# Side-chain substitutions in a minibinder against an arrestin-like protein

The target was an arrestin-like N-terminal domain-containing protein from Planctomycetota.

Target sequence: MAIVLPKFSSRRVPARRGVTARTEPAIGLRFTSLQHVLEPGEVLELEYRIQRVSVHLIDRLELSVLWYTEGKGSEDIGVHRFESVSREQLSRGALEEPRHVRTTLPCSPLSYEGRLLKIRWCVRLRLYLTDGREISAKQPFYLGHLTVEV

Starting binder sequence: MKRKLINIVPTIEIAMNNRNYTVYARFYEEIDDDDDDDERYYAEIKIVDEDGNVYYFILEYEEDEETSSNEFWNEIFELIDEVEEEEEEE

The predicted pose of the binder on its target:
Amino acid sequence: MAIVLPKFSSRRVPARRGVTARTEPAIGLRFTSLQHVLEPGEVLELEYRIQRVSVHLIDRLELSVLWYTEGKGSEDIGVHRFESVSREQLSRGALEEPRHVRTTLPCSPLSYEGRLLKIRWCVRLRLYLTDGREISAKQPFYLGHLTVEV
Amino acid sequence: MKRKLINIVPTIEIAMNNRNYTVYARFYEEIDDDDDDDERYYAEIKIVDEDGNVYYFILEYEEDEETSSNEFWNEIFELIDEVEEEEEEE
């Protein structure tokens, strides 16, 4: 059984009552391991969750493992893995159950942090609502070889 | 009183209330000096909002808490509610 005991807070605890704007949807994601530095061919594992929303208010959920470039005026994007989970699919079980994704990472492109161009990888989770709103969470990671340079 | 770090939770990325939060959690086992065989488990939670503000919380457990459990995630979302209240009040 978990017991919440605030050790440090910038506000007084008795003000928990009267939360008026706590009806907004929430999503969360995390990798299952501590490493956010991964090598080509390594299996990326993650879980995600959807909270605080009725499934009838959801259009779909999308999860992407992608890379993108930064540095020029135009952005290039490549998608390694894409999942789209419809409202119908989300309705088949408890919405708040954890969902798991595994994917084997490719050999290219590697993450790159150059002066004029950057190549960055992330997992992006997006929840689209029936009213046209979207919320998203993102976990960056580095794809490359651990340095064995001499 | 002695503390022993027993687990570090992978970073949790949360989108809630049109804001993004990064959550860090570290689990400790604490042995009370007065009762050497009495073990206590708790998590130190660090929540960082998108503006870089940092908030700390303590969650106490009777035994090791599975970090994938619905209870743990629900507690994290509730802590973010508390962060939102502080930010709204200024």
């Amino acid at each position: 059984m978990a017991i919440v005991l605030p050790k440090f807070s910038s506000r007084r605890v008795p003000a928990r009552r009267g939360v008026t704007a706590r009806t907004e949807p929430a999503i969360g994601l995390r990798f299952t391991s501590l490493q956010h530095v991964l090598e080509p061919g390594e299996v990326l594992e993650l879980e995600y969750r959807i909270q605080r929303v009725s499934v009838h208010l959801i259009d779909r959920l999308e999860l992407s493992v992608l890379w993108y470039t930064e540095g020029k005026g135009s952005e290039d994007i490549g998608v390694h893995r894409f999942e789209s989970v419809s409202r119908e699919q989300l309705s088949r079980g408890a919405l708040e159950e954890p969902r798991h994704v595994r994917t084997t990472l490719p050999c290219s492109p590697l993450s790159y942090e150059g002066r004029l161009l950057k190549i960055r990888w992330c997992v992006r989770l997006r929840l689209y609502l029936t009213d046209g709103r979207e919320i998203s969470a993102k976990q960056p990671f580095y794809l490359g070889h651990l340095t064995v340079e001499v | 009183m002695k503390r022993k770090l027993i687990n570090i939770v992978p970073t949790i990325e949360i989108a809630m209330n049109n804001r993004n939060y990064t959550v860090y959690a570290r689990f400790y086992e604490e042995i009370d000096d007065d009762d050497d065989d009495d073990e206590r488990y708790y998590a130190e939670i660090k929540i960082v909002d998108e503006d870089g503000n940092v908030y700390y919380f303590i969650l106490e457990y009777e035994e090791d808490e599975e970090t994938s459990s619905n209870e743990f995630w629900n507690e994290i979302f509730e802590l973010i509610d508390e962060v939102e209240e502080e930010e709204e009040e200024e």

Every structure and every effect on binding described here was computed rather than measured.

## The paired strand and its surroundings

The first variant, I14Y, N17Q, Y61W and E75D, was predicted to bind far worse than the starting binder, the initial template. Binder I14 had grazed target I27, and N17 target E24, while the other two positions lacked stable contacts. The variant could not be placed reliably, and such light contacts did not explain why.

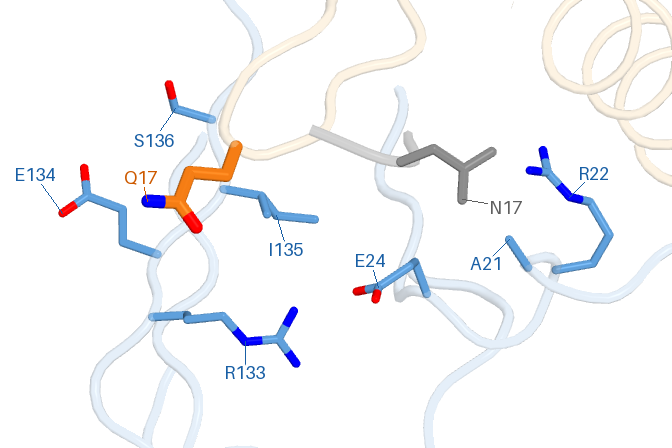
N17Q overlaid on the template's pose, with the old side chain gray, the new one orange, and target residues including R22 and E24 blue. These views use one predicted model apiece and draw its polar contacts as dashes; the text goes by what most predictions agree on, which may be fewer bonds.

A15T, I58K and N70S also gave far worse predicted binding. Binder A15 had paired its backbone with target I27, I58 had rested against target P6, and N70 had hydrogen-bonded to target R49. No dependable pose emerged; branched threonine may have crowded the strand pairing, or lysine spoiled a nonpolar contact.

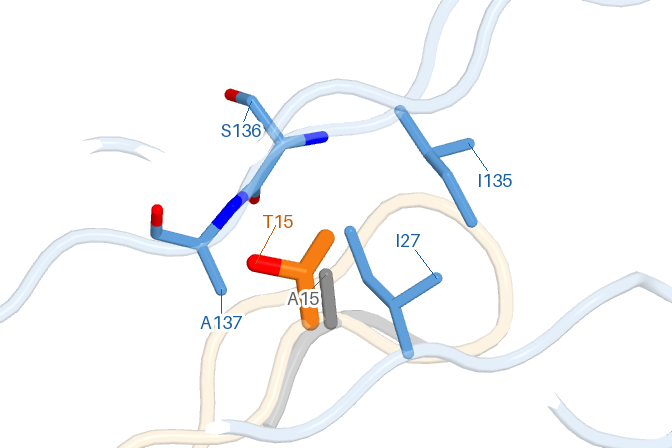
A15T overlaid on the template's pose beside target I27, S136 and A137.

With E13D, F57M and E86F, the binder was predicted to bind far worse. The shorter aspartate kept the backbone bond to target L29 and the packing against target K138 and Q139. However, position 57 no longer brushed target F8, and the binder shifted, separating its P10 from target F31.

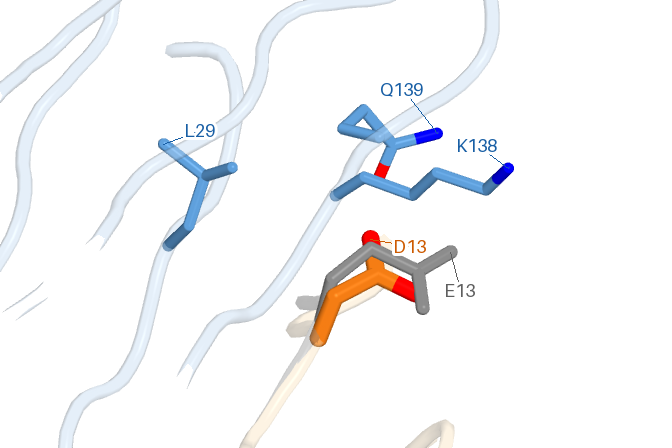
E13D beside target L29, K138 and Q139.

Combining E13D with Y56Q and F57A likewise made predicted binding far worse. Binder D13 gained a hydrogen bond to target Q139, but the light aromatic contacts with target F8 vanished, and the shifted binder lost packing against target L34, F31 and R52. Both E13D variants also replaced F57, leaving those effects inseparable.

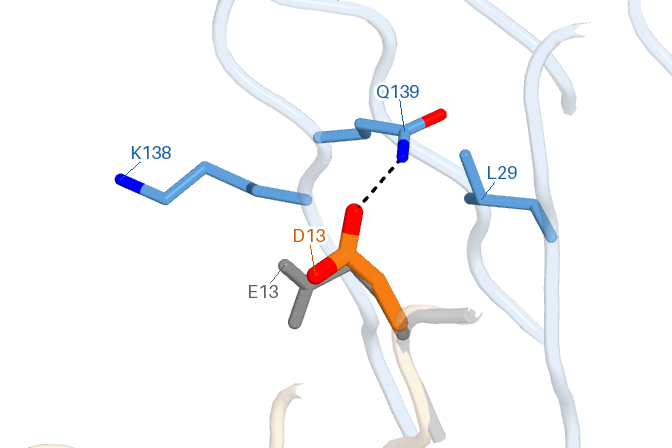
E13D with target Q139, K138 and L29.

The I8N, A15L and N17W variant was predicted to bind far worse. It had no credible pose. Asparagine replaced a hydrophobic partner of target L34, while leucine and tryptophan added bulk near target I27 and E24, respectively, possibly more than the strand edge could accommodate.

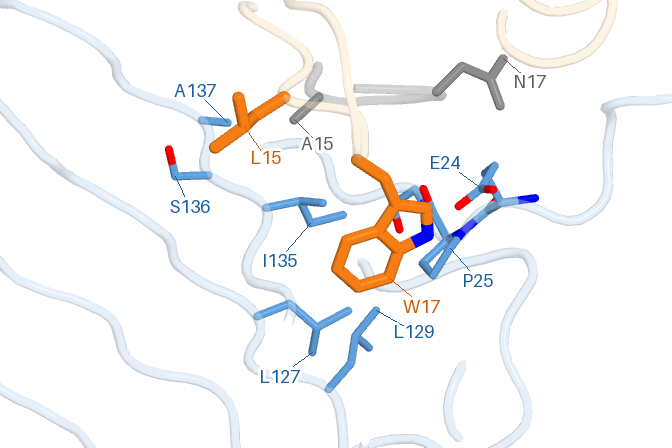
A15L and N17W overlaid on the template's pose near target E24, P25 and S136.

Far worse binding was predicted for E13Y, S69P and E89D. Binder Y13 kept the backbone pairing and reached target P140, while P69 traded a glancing contact with target R49 for packing against target M1. The pose moved and binder N20 lost its hydrogen bond to the target S136 backbone, perhaps outweighing the added packing.

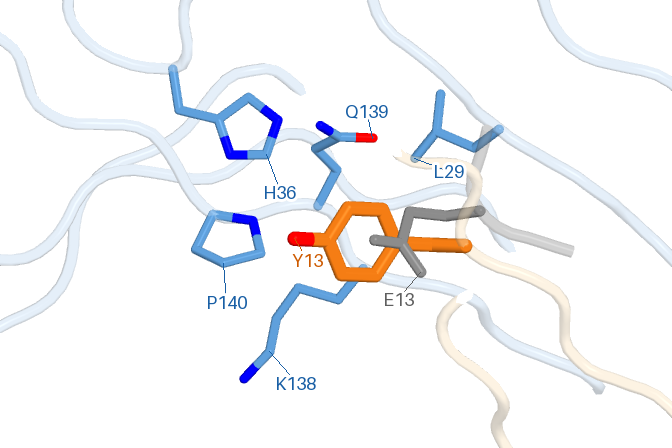
E13Y beside target L29, Q139 and P140.

Together, I12Q, E44F, E62P and E89K were predicted to bind far worse. Only I12 had made a stable contact, against target R30, whose long aliphatic stem can suit a hydrophobic neighbor. Glutamine may have fitted less well, but the variant's placement was too uncertain to tell.

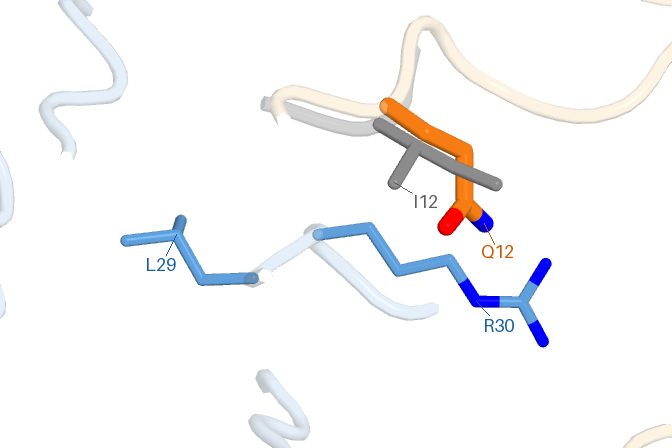
I12Q overlaid on the template's pose beside target L29 and R30.

R3L, N20G and N74L made modelled binding far worse. Glycine and leucine lacked the amides with which binder N20 and N74 had hydrogen-bonded to target S136 and Q51, respectively. That was a plausible cost, although no reliable pose was available to check it.

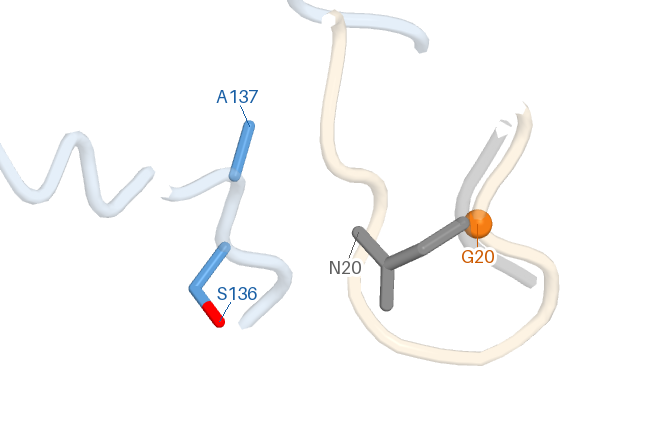
N20G overlaid on the template's pose near target S136 and A137.

A variant carrying A15L, E65K, F77L and E86S was predicted to bind far worse. Binder L15 kept its backbone bond to target I27 but packed against target I135 and S136, leaving I27 and A137. On the helix, L77 added contact with target R52. The binder shifted and its N20 lost the bond to target S136, consistent with crowding at position 15.

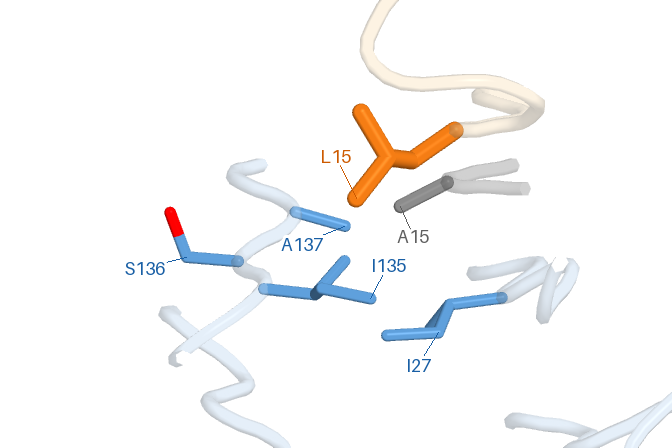
A15L among target I27, I135, S136 and A137.

Predicted binding was worse with P10G, A15S, M16Q and N70A. Glycine gave up proline's packing against target F31, S33 and L34, and alanine held target R49 through a backbone bond. Binder S15 and Q16 gained hydrogen bonds to target S136 and R52, but binder N20 and N74 lost theirs as the pose moved.

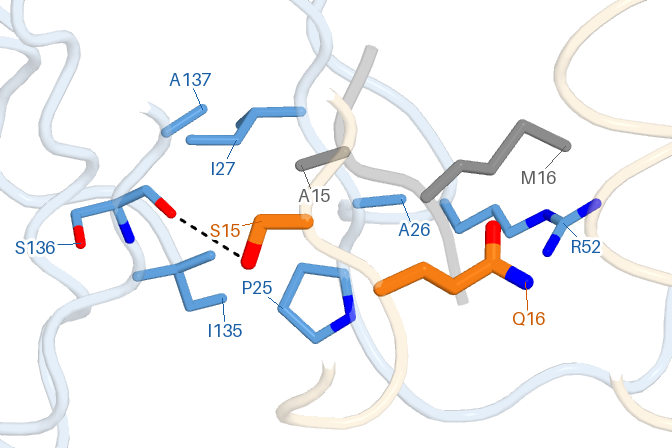
A15S and M16Q with target A26, I27, R52 and S136.

The E13Q, M16Q and N74D variant was predicted to bind better and became the template. Binder Q13 preserved the strand pairing and added a hydrogen bond to target Q139. Q16 stayed against target A26 but left target R52, while D74 exchanged a hydrogen bond to target Q51 for a salt bridge with target R49. The pose shifted, bringing binder S69 against target P98. The new polar pairings plausibly helped, though no substitution was tested alone.

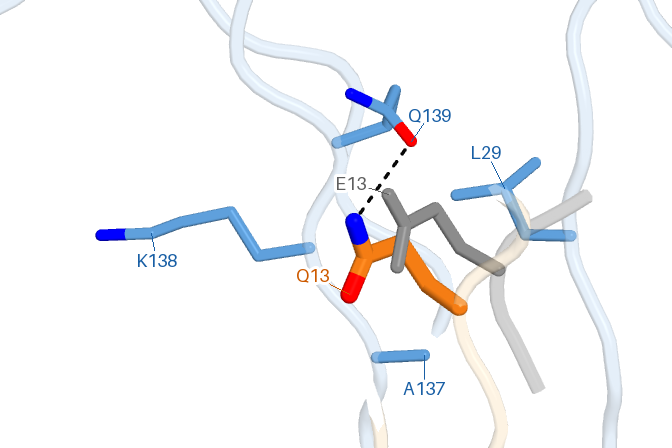
E13Q beside target L29, K138 and Q139.

## The target's N-terminal segment and the strand edge

On this template, I12L, F27M, E65P and E75K left predicted binding about the same. Leucine maintained the packing against target R30. Binder M27 and K75 lost contact with target F8, and P65, lacking an amide hydrogen, lost the backbone bond to target K7. Renewed packing against target S33 and L34 may have compensated, but the substitutions were not kept.

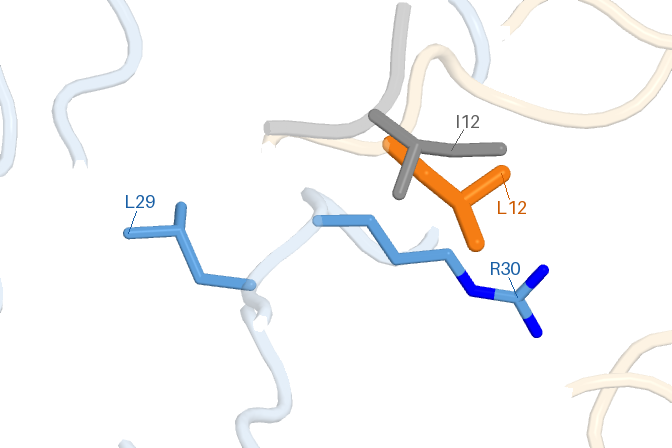
I12L beside target L29 and R30.

I12R, L59I, E65S and F77Y were predicted to bind far worse. Binder L59 and E65 had held target F8 and K7, and F77 had lain against target A26, I27 and Q51. With no trustworthy pose, repulsion between binder R12 and target R30, or a poorly accommodated tyrosine hydroxyl, remained conjecture.

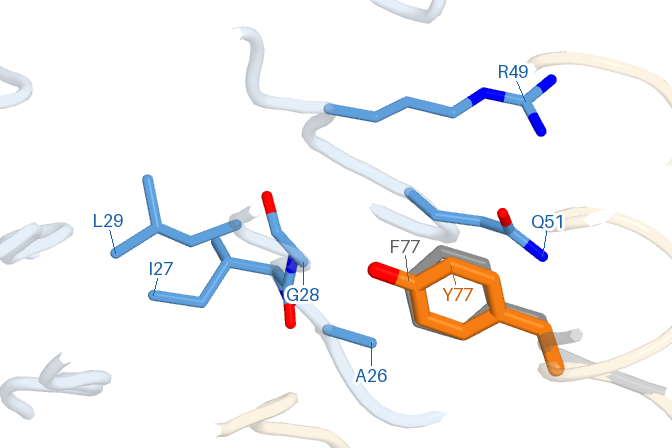
F77Y overlaid on the template's pose near target A26, I27 and Q51.

For I8F, Q16E and E65D, the prediction was worse binding. Binder E16 gained a salt bridge with target R52, while the new phenylalanine only skimmed target L34, as isoleucine had. Binder D65 lost the backbone bond to target K7 and binder F72 left target R30, losses that may have outweighed the charge pair.

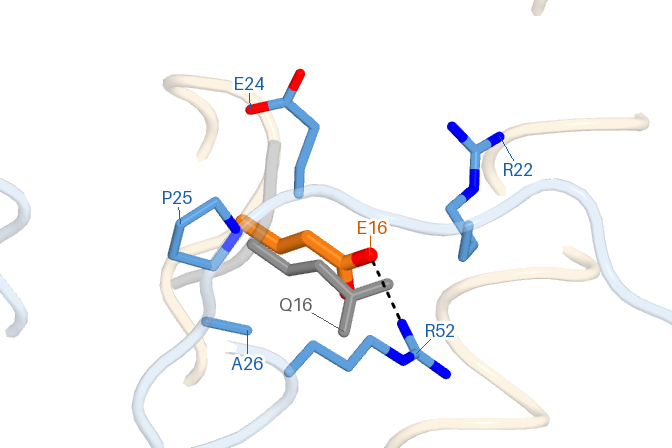
Q16E with target A26 and R52.

With L59F, E62V and E75Q, predicted binding was essentially unchanged, and the template stayed. Binder positions 59 and 75 still packed against target F8, Q75 added a hydrogen bond to its backbone, and binder I45 joined them. V62 lost a faint contact with target K7. The richer contacts brought no evident net benefit.

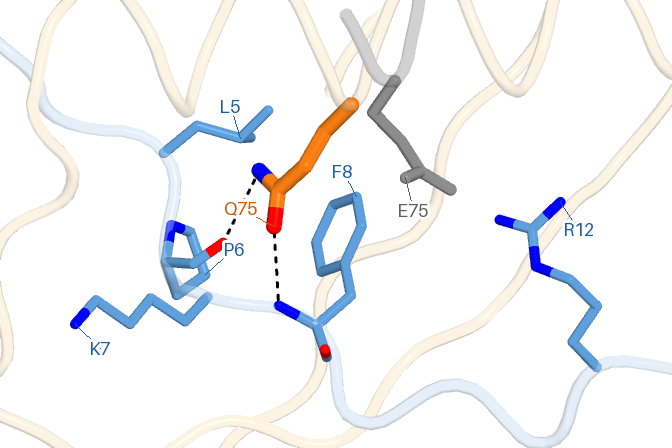
E75Q near target K7 and F8.

T11P, N20K, L59V and E60D gave better predicted binding and were carried forward. Binder K20 hydrogen-bonded to target S136, whose backbone asparagine had held. V59 touched target R11 as well as F8, D60 retained backbone pairing with target S9, and binder E62 gained pairing with target K7. Proline surrendered threonine's packing against target H36 and its bond to target Q139, so the gain may have come from the N-terminal pairing or a stiffer loop.

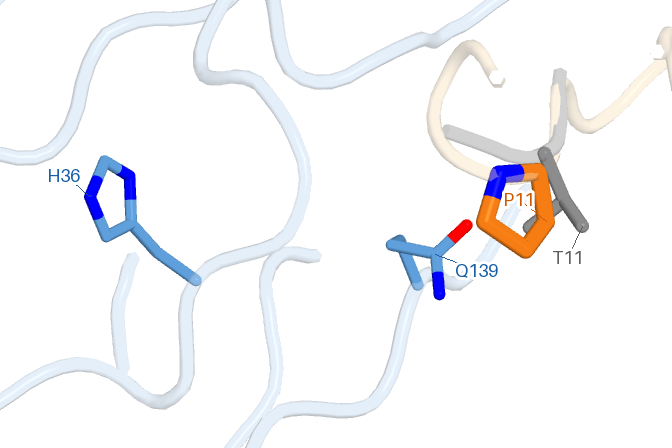
T11P near target H36 and Q139.

## The helix face

Against the updated template, V9E, F57Y and F72L were predicted to bind worse. Binder E9 formed a new salt bridge with target R30, and position 57 remained without stable contact. The smaller L72 kept target F8 and R30 but lost target L5, while binder E65 lost its backbone bond to target K7, suggesting a looser hold on that segment.

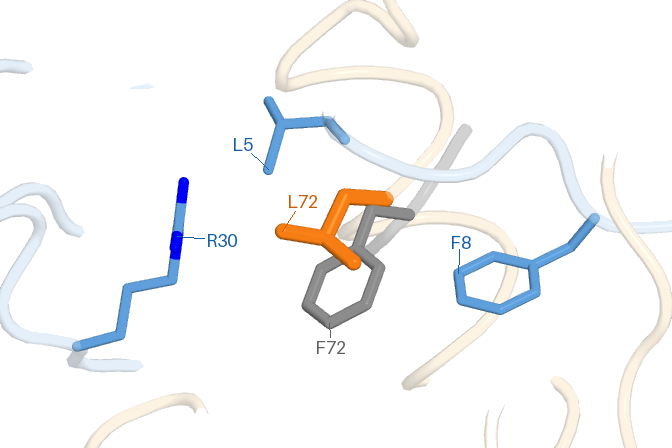
F72L among target L5, F8 and R30.

N7W, I8Q, N70L and W73H produced far worse predicted binding. Binder N70 had hydrogen-bonded to target R49 and E97, and W73 had spread across target G28, L29, R30, R49 and P98 while bonding to target E47. The variant could not be positioned with confidence; losing the amide and the broad indole ring seemed the likeliest explanation.

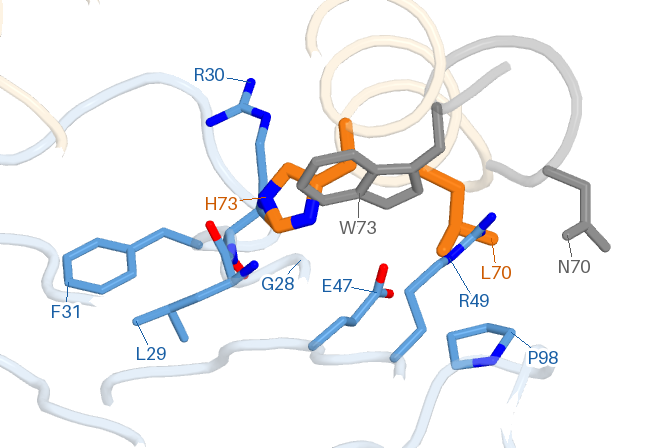
W73H and N70L overlaid on the template's pose near target R30, E47, R49 and P98.

## The whole interface

The best design combined E13Q, M16Q and N74D with T11P, N20K, L59V and E60D. It was predicted to bind better than the start, with a confidently modelled interface.

Final binder sequence: MKRKLINIVPPIQIAQNNRKYTVYARFYEEIDDDDDDDERYYAEIKIVDEDGNVYYFIVDYEEDEETSSNEFWDEIFELIDEVEEEEEEE

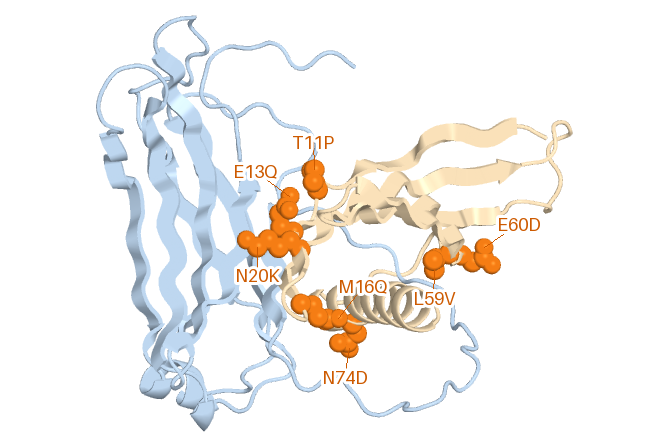
The final complex, with the target pale blue, the binder pale orange and side chains that differ from the start as orange spheres.

The predictions favored backbone pairing in two regions: binder positions 13 and 15 with target L29 and I27, and binder 60, 62, 65 and 67 along target L5 to S9. On the binder's strands, they favored an aliphatic residue at 12, glutamine at 13, small alanine at 15 and a hydrogen-bond donor at 20, with hydrophobic side chains at 27, 45 and 59 around target F8. The favored helix offered aromatic F72, W73 and F77, polar N70, and acidic D74 and D81 opposite target R49 and R52.

The predictions argued against enlarging binder A15, making position 12 polar, replacing P10 with glycine, shrinking the helix aromatics, or gaining a salt bridge at the expense of backbone pairing. Because every variant carried several substitutions, each preference remained an inference.